Researcher: A protein surface that mixes exposed hydrophobic side chains with acids and bases poses a double problem: a binder has to cover the greasy parts without leaving charges buried and unpaired. Here that surface belongs to a bacterial AMP-binding enzyme C-terminal domain-containing protein, and the binder is an antibody Fv.

The target sequence is: MQLQVVEHQEPEISRTRDYLQTIHGVLNADVWTSGDKILARVEVNDWSILSDTDLRMACKKKLGAKLTPSLIMIERIIGERQRSAA

The starting design is: VH: QVQLQQSAAELARPGASVKMSCKASGYTFAYKPIHWVKQRPGQGLEWIGYIYPKVDDAEYNQNFKDKTTLTADKSSSTAYMQLNSLTSEDSAVYYCARGGQLGSLDYWGQGTLVTVSA VL: DIVLTQSPASLAVSLGQRATISCRASESVSYERNKFLNWFQQTPGQPPKLLIYGASNLQSGVPARFSGSGSGTDFSLNIHPMEEDDTAMYFCQQGFLDPYTFGGGTKLEIK

Modeller: The structures and outcomes are all computed, and none has been measured. H: and L: mark the binder's heavy and light chains, target residues have no prefix, and numbering is sequential along each chain. Each step is made on the running best and compared with it.

Researcher: How does the starting design sit on the target?

Modeller: CDR-H2 lies against a helix, packing on Thr53, Asp54 and Met57 and forming salt bridges with Asp54 and Lys60. Aromatic residues of the light chain cover the strand residues Trp32, Leu71 and Met73, while L:Glu32 pairs with Arg41 and L:Asp98 with Arg56.

Researcher: What does H:p.Pro33Thr do in CDR-H1?

Modeller: It is predicted to be beneficial, and the variant becomes the running best. The proline only grazes Thr53, whereas threonine packs against it, probably because a small branched side chain on a freer backbone fits the helix more closely. Elsewhere, L:Asn34 loses its contact with Met73.

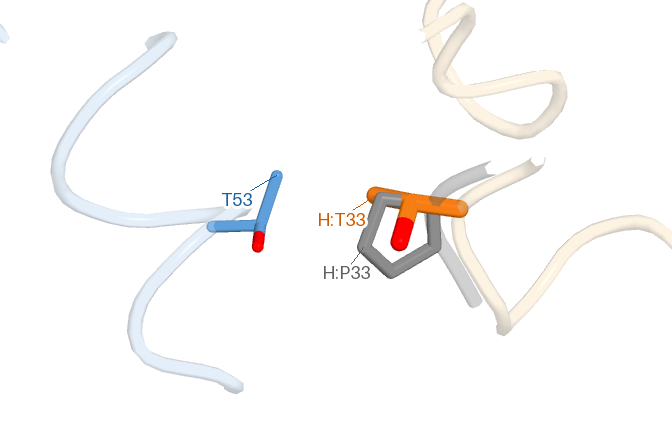
H:p.Pro33Thr beside Thr53, with the old side chain in gray, the new one in orange and the target's residues in blue. The close-ups each come from a single predicted structure, whose polar contacts are dashed; a bond that most other predictions lack is treated as absent in the text.

Researcher: And H:p.Asp57Ser, in CDR-H2?

Modeller: That comes out far behind in the prediction. The aspartate rests on Met57 and forms a salt bridge with Lys60, which a short, uncharged serine cannot reproduce. The variant has no reliable pose, so blaming the lost charge is an inference.

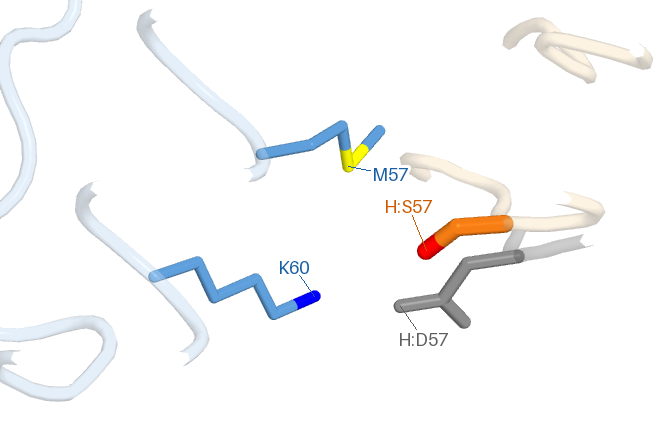
H:p.Asp57Ser with the target's Met57 and Lys60.

Researcher: What about H:p.Tyr31Ser together with H:p.Lys32Ile, in CDR-H1?

Modeller: The pair is expected to reduce affinity sharply. Neither original residue touches the target consistently, and the variant cannot be placed with confidence. The contacts do not explain the loss, and neither edit can be singled out.

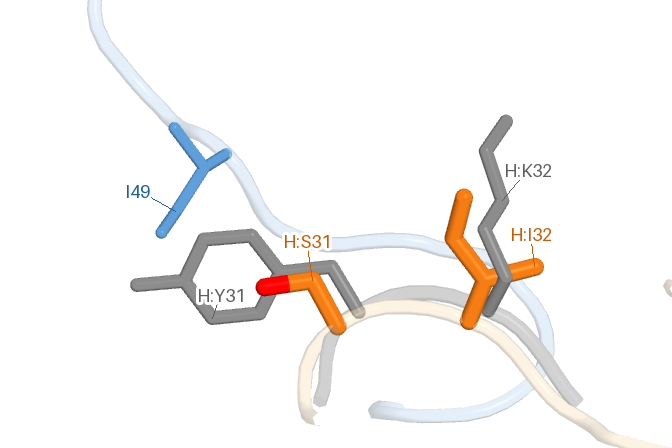
H:p.Tyr31Ser and H:p.Lys32Ile near Ile49, overlaid on the earlier design's pose.

Researcher: Suppose H:p.Asp57Ser comes with H:p.Leu102Gly, in CDR-H3.

Modeller: That is predicted to be strongly deleterious, and the binding geometry is uncertain. H:Leu102 has no steady target contact, while H:Asp57 again gives up the charge that pairs with Lys60. The serine edit fares badly alone, so this step says little about the glycine.

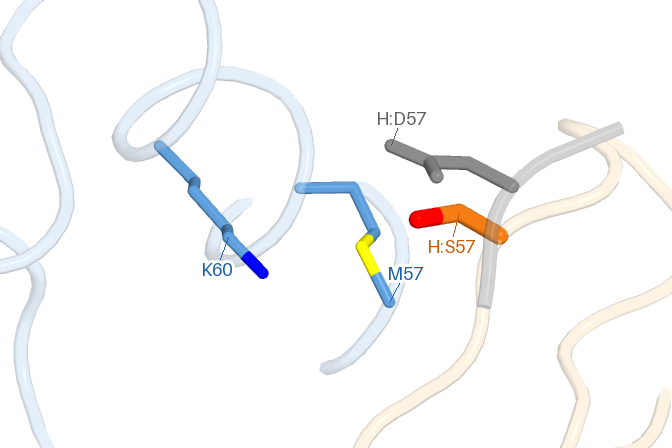
H:p.Asp57Ser beside Met57 and Lys60.

Researcher: In CDR-L1, how do L:p.Glu27Leu and L:p.Tyr31Ala fare together?

Modeller: They are predicted to be neutral and are not carried forward. Position L:27 makes no lasting contact with either side chain. L:Tyr31 lies against Trp32 and Met73, and alanine keeps only the Met73 contact. The ring may be dispensable, unless the leucine somehow offsets its loss.

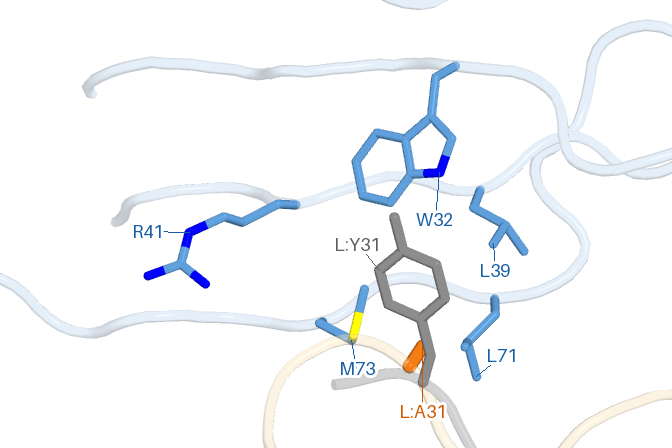
L:p.Tyr31Ala among Trp32, Leu39, Arg41, Leu71 and Met73.

Researcher: What happens with L:p.Phe96Gln, in CDR-L3?

Modeller: The prediction puts it far behind, with no trustworthy pose. The phenylalanine covers Leu71, and a flexible polar amide is probably a poor partner for that hydrocarbon side chain.

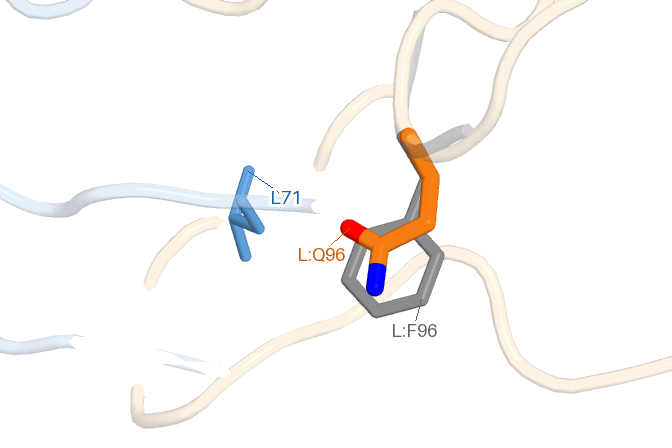
L:p.Phe96Gln beside Leu71, overlaid on the earlier design's pose.

Researcher: And H:p.Tyr52Gln, in CDR-H2?

Modeller: It is expected to reduce affinity greatly. In the running best, the tyrosine spreads over Thr53, Asp54 and Met57 and hydrogen-bonds to Asp54. Glutamine can form hydrogen bonds too, but it lacks the broad, rigid face, which may be why no clear pose emerges.

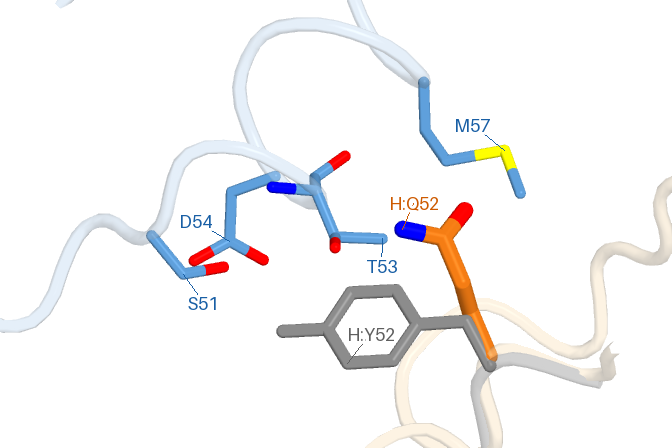
H:p.Tyr52Gln with Ser51, Thr53, Asp54 and Met57, overlaid on the earlier design's pose.

Researcher: What comes of combining H:p.Lys32Ile with H:p.Leu102Gly?

Modeller: This pair comes out ahead in the prediction, and both edits join H:Thr33 in the running best. Where the lysine has no steady contact, isoleucine packs against Ile49, Leu50 and Asp54, plausibly giving the target's hydrophobic loop a matching partner. H:Gly102, like the leucine, has no stable contact.

The pose also shifts. H:Thr33 gains hydrogen bonds to Thr53 and Asp54, including a backbone bond with Asp54, while H:Tyr52 lets go of both residues. Neither edit is tried alone, so the credit belongs to the pair. Both appear in earlier losing combinations, which shows why a poor pair need not condemn each member.

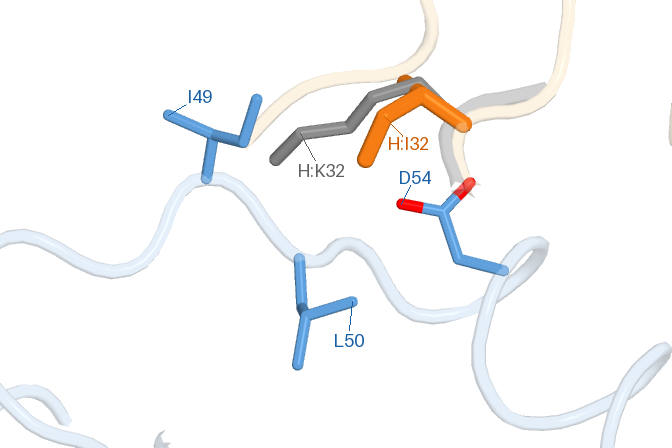
H:p.Lys32Ile with Ile49, Leu50 and Asp54, the previous binder overlaid on the new pose.

Researcher: From that arrangement, what does H:p.Tyr52Phe do?

Modeller: It is predicted to be strongly deleterious. The tyrosine now lies on Met57 and Ala58, and phenylalanine removes only its hydroxyl, yet the variant has no dependable pose. The contacts do not account for this, since the hydrogen bond to Asp54 is already gone.

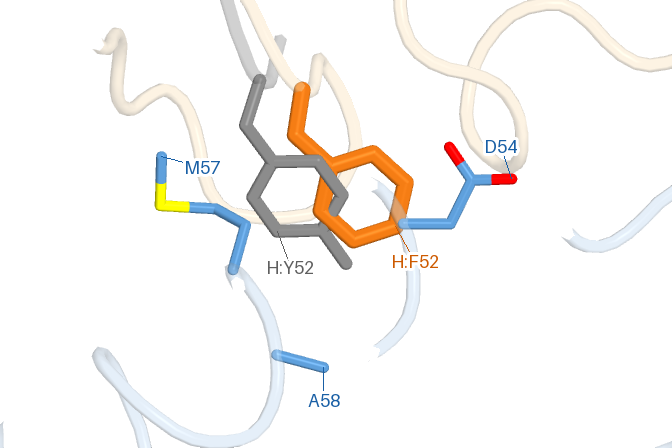
H:p.Tyr52Phe with Asp54, Met57 and Ala58.

Researcher: How about H:p.Ile32His with L:p.Phe96Tyr?

Modeller: Together they fall far behind in the prediction, and their placement is unresolved. Histidine puts a polar ring where isoleucine meets Ile49, Leu50 and Asp54, and tyrosine adds a hydroxyl to the ring on Leu71. Added polarity at either hydrophobic contact could be responsible.

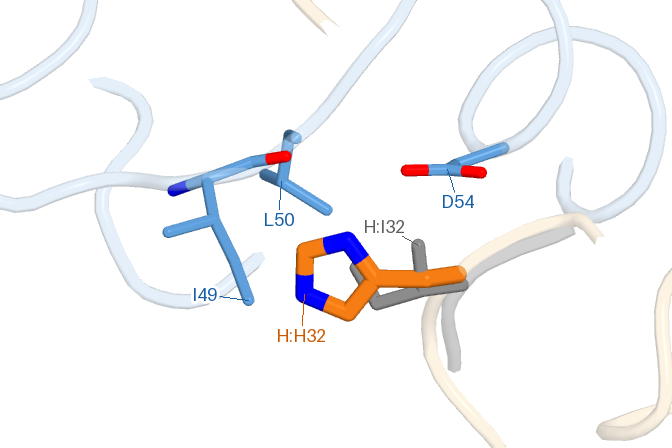
H:p.Ile32His near Ile49, Leu50 and Asp54, overlaid on the earlier design's pose.

Researcher: And L:p.Phe96Trp by itself?

Modeller: A large reduction in affinity is expected, with no convincing pose. Tryptophan is still aromatic but is bulkier than the phenylalanine on Leu71. Taken with the glutamine result, this suggests that the spot selects for size and shape as well as hydrophobicity.

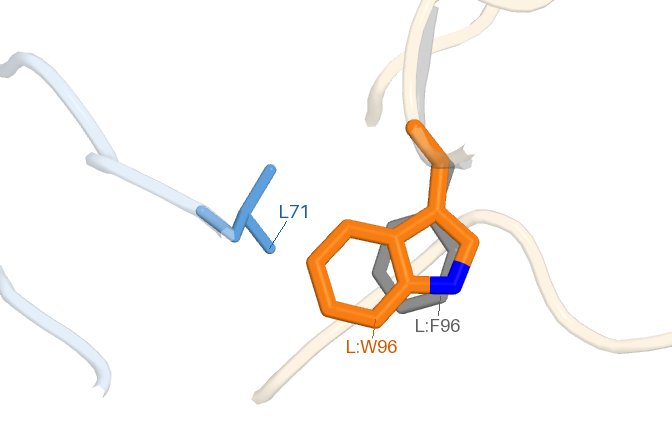
L:p.Phe96Trp beside Leu71, overlaid on the earlier design's pose.

Researcher: What is the effect of H:p.Thr33Gln?

Modeller: It comes out far behind in the prediction. The threonine packs on Thr53 and hydrogen-bonds to both Thr53 and Asp54. Glutamine carries its polar group farther out and probably overshoots these close partners, though the modelled complex is too uncertain to show it.

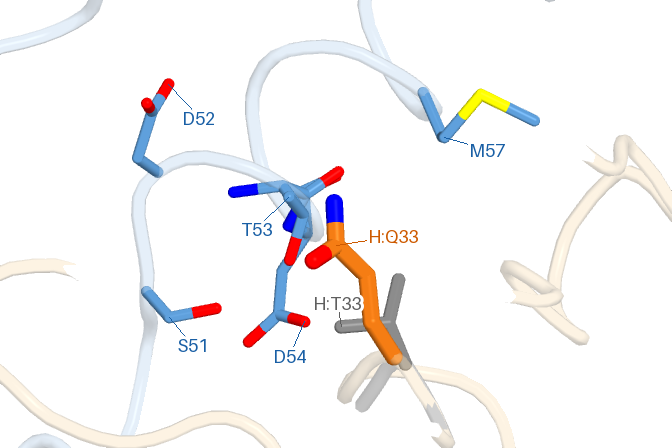
H:p.Thr33Gln with Ser51, Asp52, Thr53, Asp54 and Met57, overlaid on the earlier design's pose.

Researcher: What about H:p.Arg98Gly, at the base of CDR-H3?

Modeller: That edit is predicted to be highly deleterious and leaves the pose in doubt. The arginine only brushes Ile49, so direct contact explains little. An arginine here often supports an antibody's CDR-H3 loop, and glycine may remove that support.

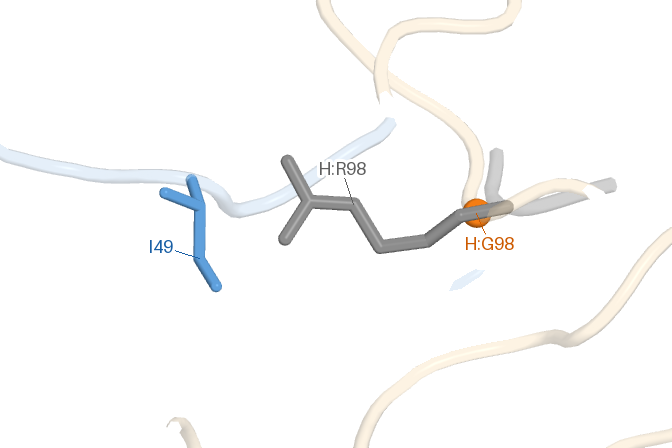
H:p.Arg98Gly near the target's Ile49.

Researcher: How do H:p.Tyr52Ile and H:p.Asp57Trp do as a pair?

Modeller: They are expected to reduce affinity severely, and no firm pose results. One removes the ring lying on Met57 and Ala58, and the other replaces the acid that pairs with Lys60 by a bulky indole. Either could do the damage, and hydrophobic residues around Met57 are apparently not enough.

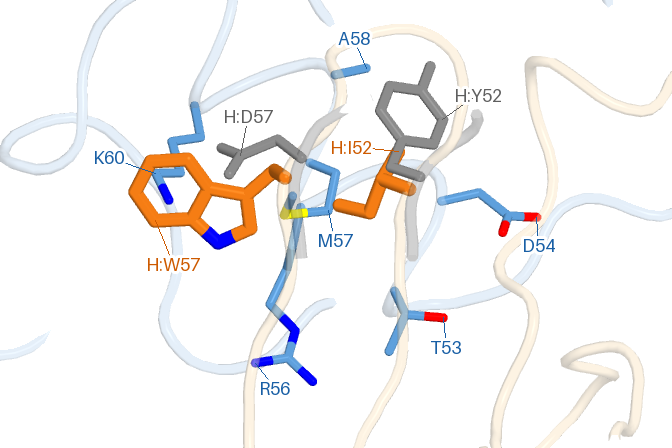
H:p.Tyr52Ile and H:p.Asp57Trp near Met57, Ala58 and Lys60, overlaid on the earlier design's pose.

Researcher: And H:p.Gly99Phe in CDR-H3, with L:p.Glu32Pro in CDR-L1?

Modeller: The prediction places this variant far behind, without a settled binding mode. H:Gly99 just reaches Ile49 and Ser51, so a phenyl ring might crowd that loop. Proline cannot keep the glutamate's salt bridge to Arg41, and it also constrains the backbone. This step cannot separate those effects.

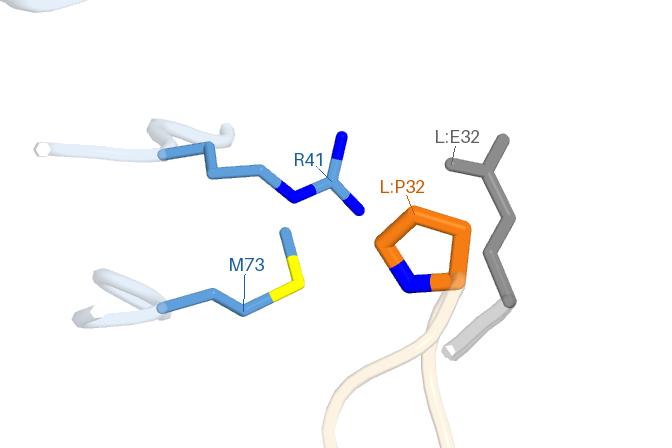
L:p.Glu32Pro with Arg41 and Met73, overlaid on the earlier design's pose.

Researcher: What does H:p.Asp57Pro give?

Modeller: It is predicted to be strongly deleterious, with an unreliable pose. The aspartate touches Met57 and pairs with Lys60, whereas proline has no charge and may distort the loop. Every replacement tried here removes the acid and fares badly, which is consistent with an important salt bridge.

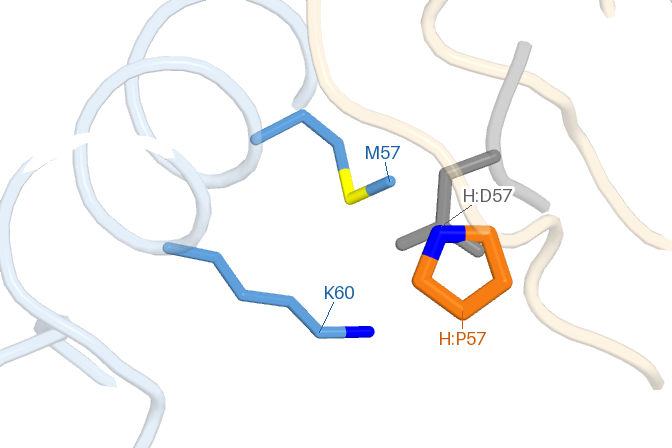
H:p.Asp57Pro beside Met57 and Lys60.

Researcher: And the charge reversal H:p.Arg98Glu?

Modeller: Affinity is expected to drop steeply, and the binder cannot be positioned reliably. The arginine's glancing contact with Ile49 again offers little explanation. The glycine and glutamate results together suggest a structural or electrostatic role.

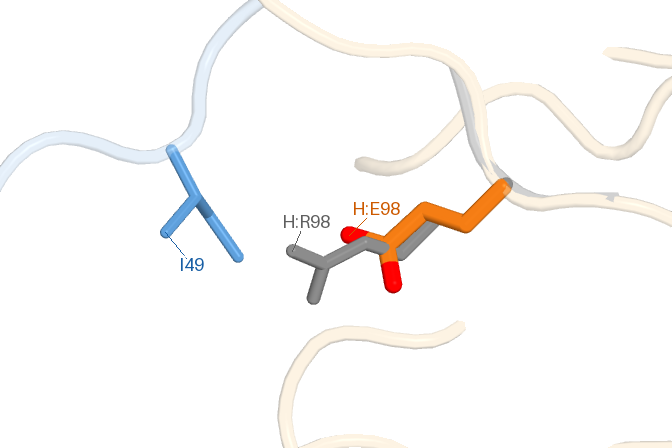
H:p.Arg98Glu near the target's Ile49.

Researcher: What happens with L:p.Asn34Phe, in CDR-L1?

Modeller: It is expected to enhance affinity and enters the running best. By this stage the asparagine hydrogen-bonds to Arg41 and Glu75 and again touches Met73. Phenylalanine packs across all of them, and its ring probably suits the methionine and the flat or aliphatic parts of the charged side chains. The predicted gain comes despite losing those hydrogen bonds, the salt bridge from L:Glu32 to Arg41, and the packing of L:Arg33 on Arg41 and Glu75.

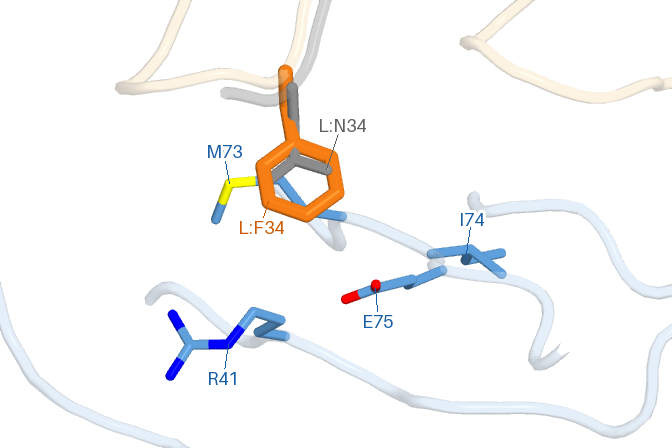
L:p.Asn34Phe with Arg41, Met73, Ile74 and Glu75.

Researcher: Which design is best overall?

Modeller: The one carrying H:p.Lys32Ile, H:p.Pro33Thr, H:p.Leu102Gly and L:p.Asn34Phe. It comes out far ahead of the start in the prediction, and its interface is modelled with confidence.

Its sequence is: VH: QVQLQQSAAELARPGASVKMSCKASGYTFAYITIHWVKQRPGQGLEWIGYIYPKVDDAEYNQNFKDKTTLTADKSSSTAYMQLNSLTSEDSAVYYCARGGQGGSLDYWGQGTLVTVSA VL: DIVLTQSPASLAVSLGQRATISCRASESVSYERFKFLNWFQQTPGQPPKLLIYGASNLQSGVPARFSGSGSGTDFSLNIHPMEEDDTAMYFCQQGFLDPYTFGGGTKLEIK

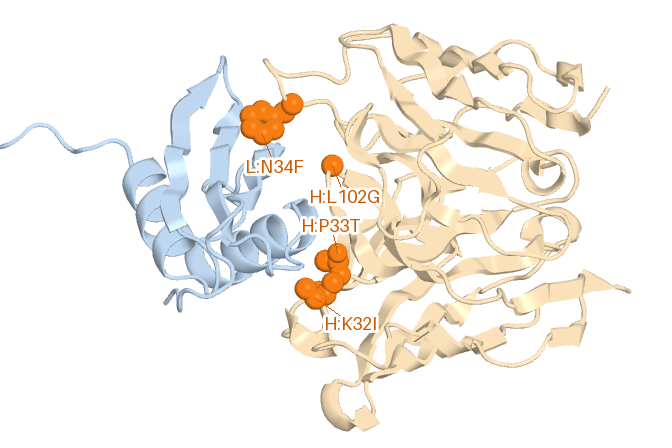
The whole final complex, with the target in pale blue, the binder in pale orange and the side chains that differ from the start as orange spheres.

Researcher: So what does this target want from a binder?

Modeller: Along the helix and the adjoining loop, the predictions favor a compact hydrogen-bonding threonine at H:33 for Thr53 and Asp54, a tyrosine at H:52 over Met57 and Ala58, and an acid at H:57 for Lys60. They also favor a hydrophobic isoleucine at H:32 by Ile49, in company with glycine at H:102. H:His35, H:Tyr50, H:Glu59 and L:Asp98 contact the helix too, though no edit tests them.

On the strands, they favor phenylalanine at L:96 against Leu71 and at L:34 across Arg41, Met73 and Glu75. The untested L:Phe36 shares that patch, while the ring at L:31 seems less important.

The predictions argue against removing the acid at H:57, lengthening H:33, or replacing H:Arg98, however little it touches the target. They also disfavor exchanging H:Tyr52 or L:Phe96, even for a closely related aromatic.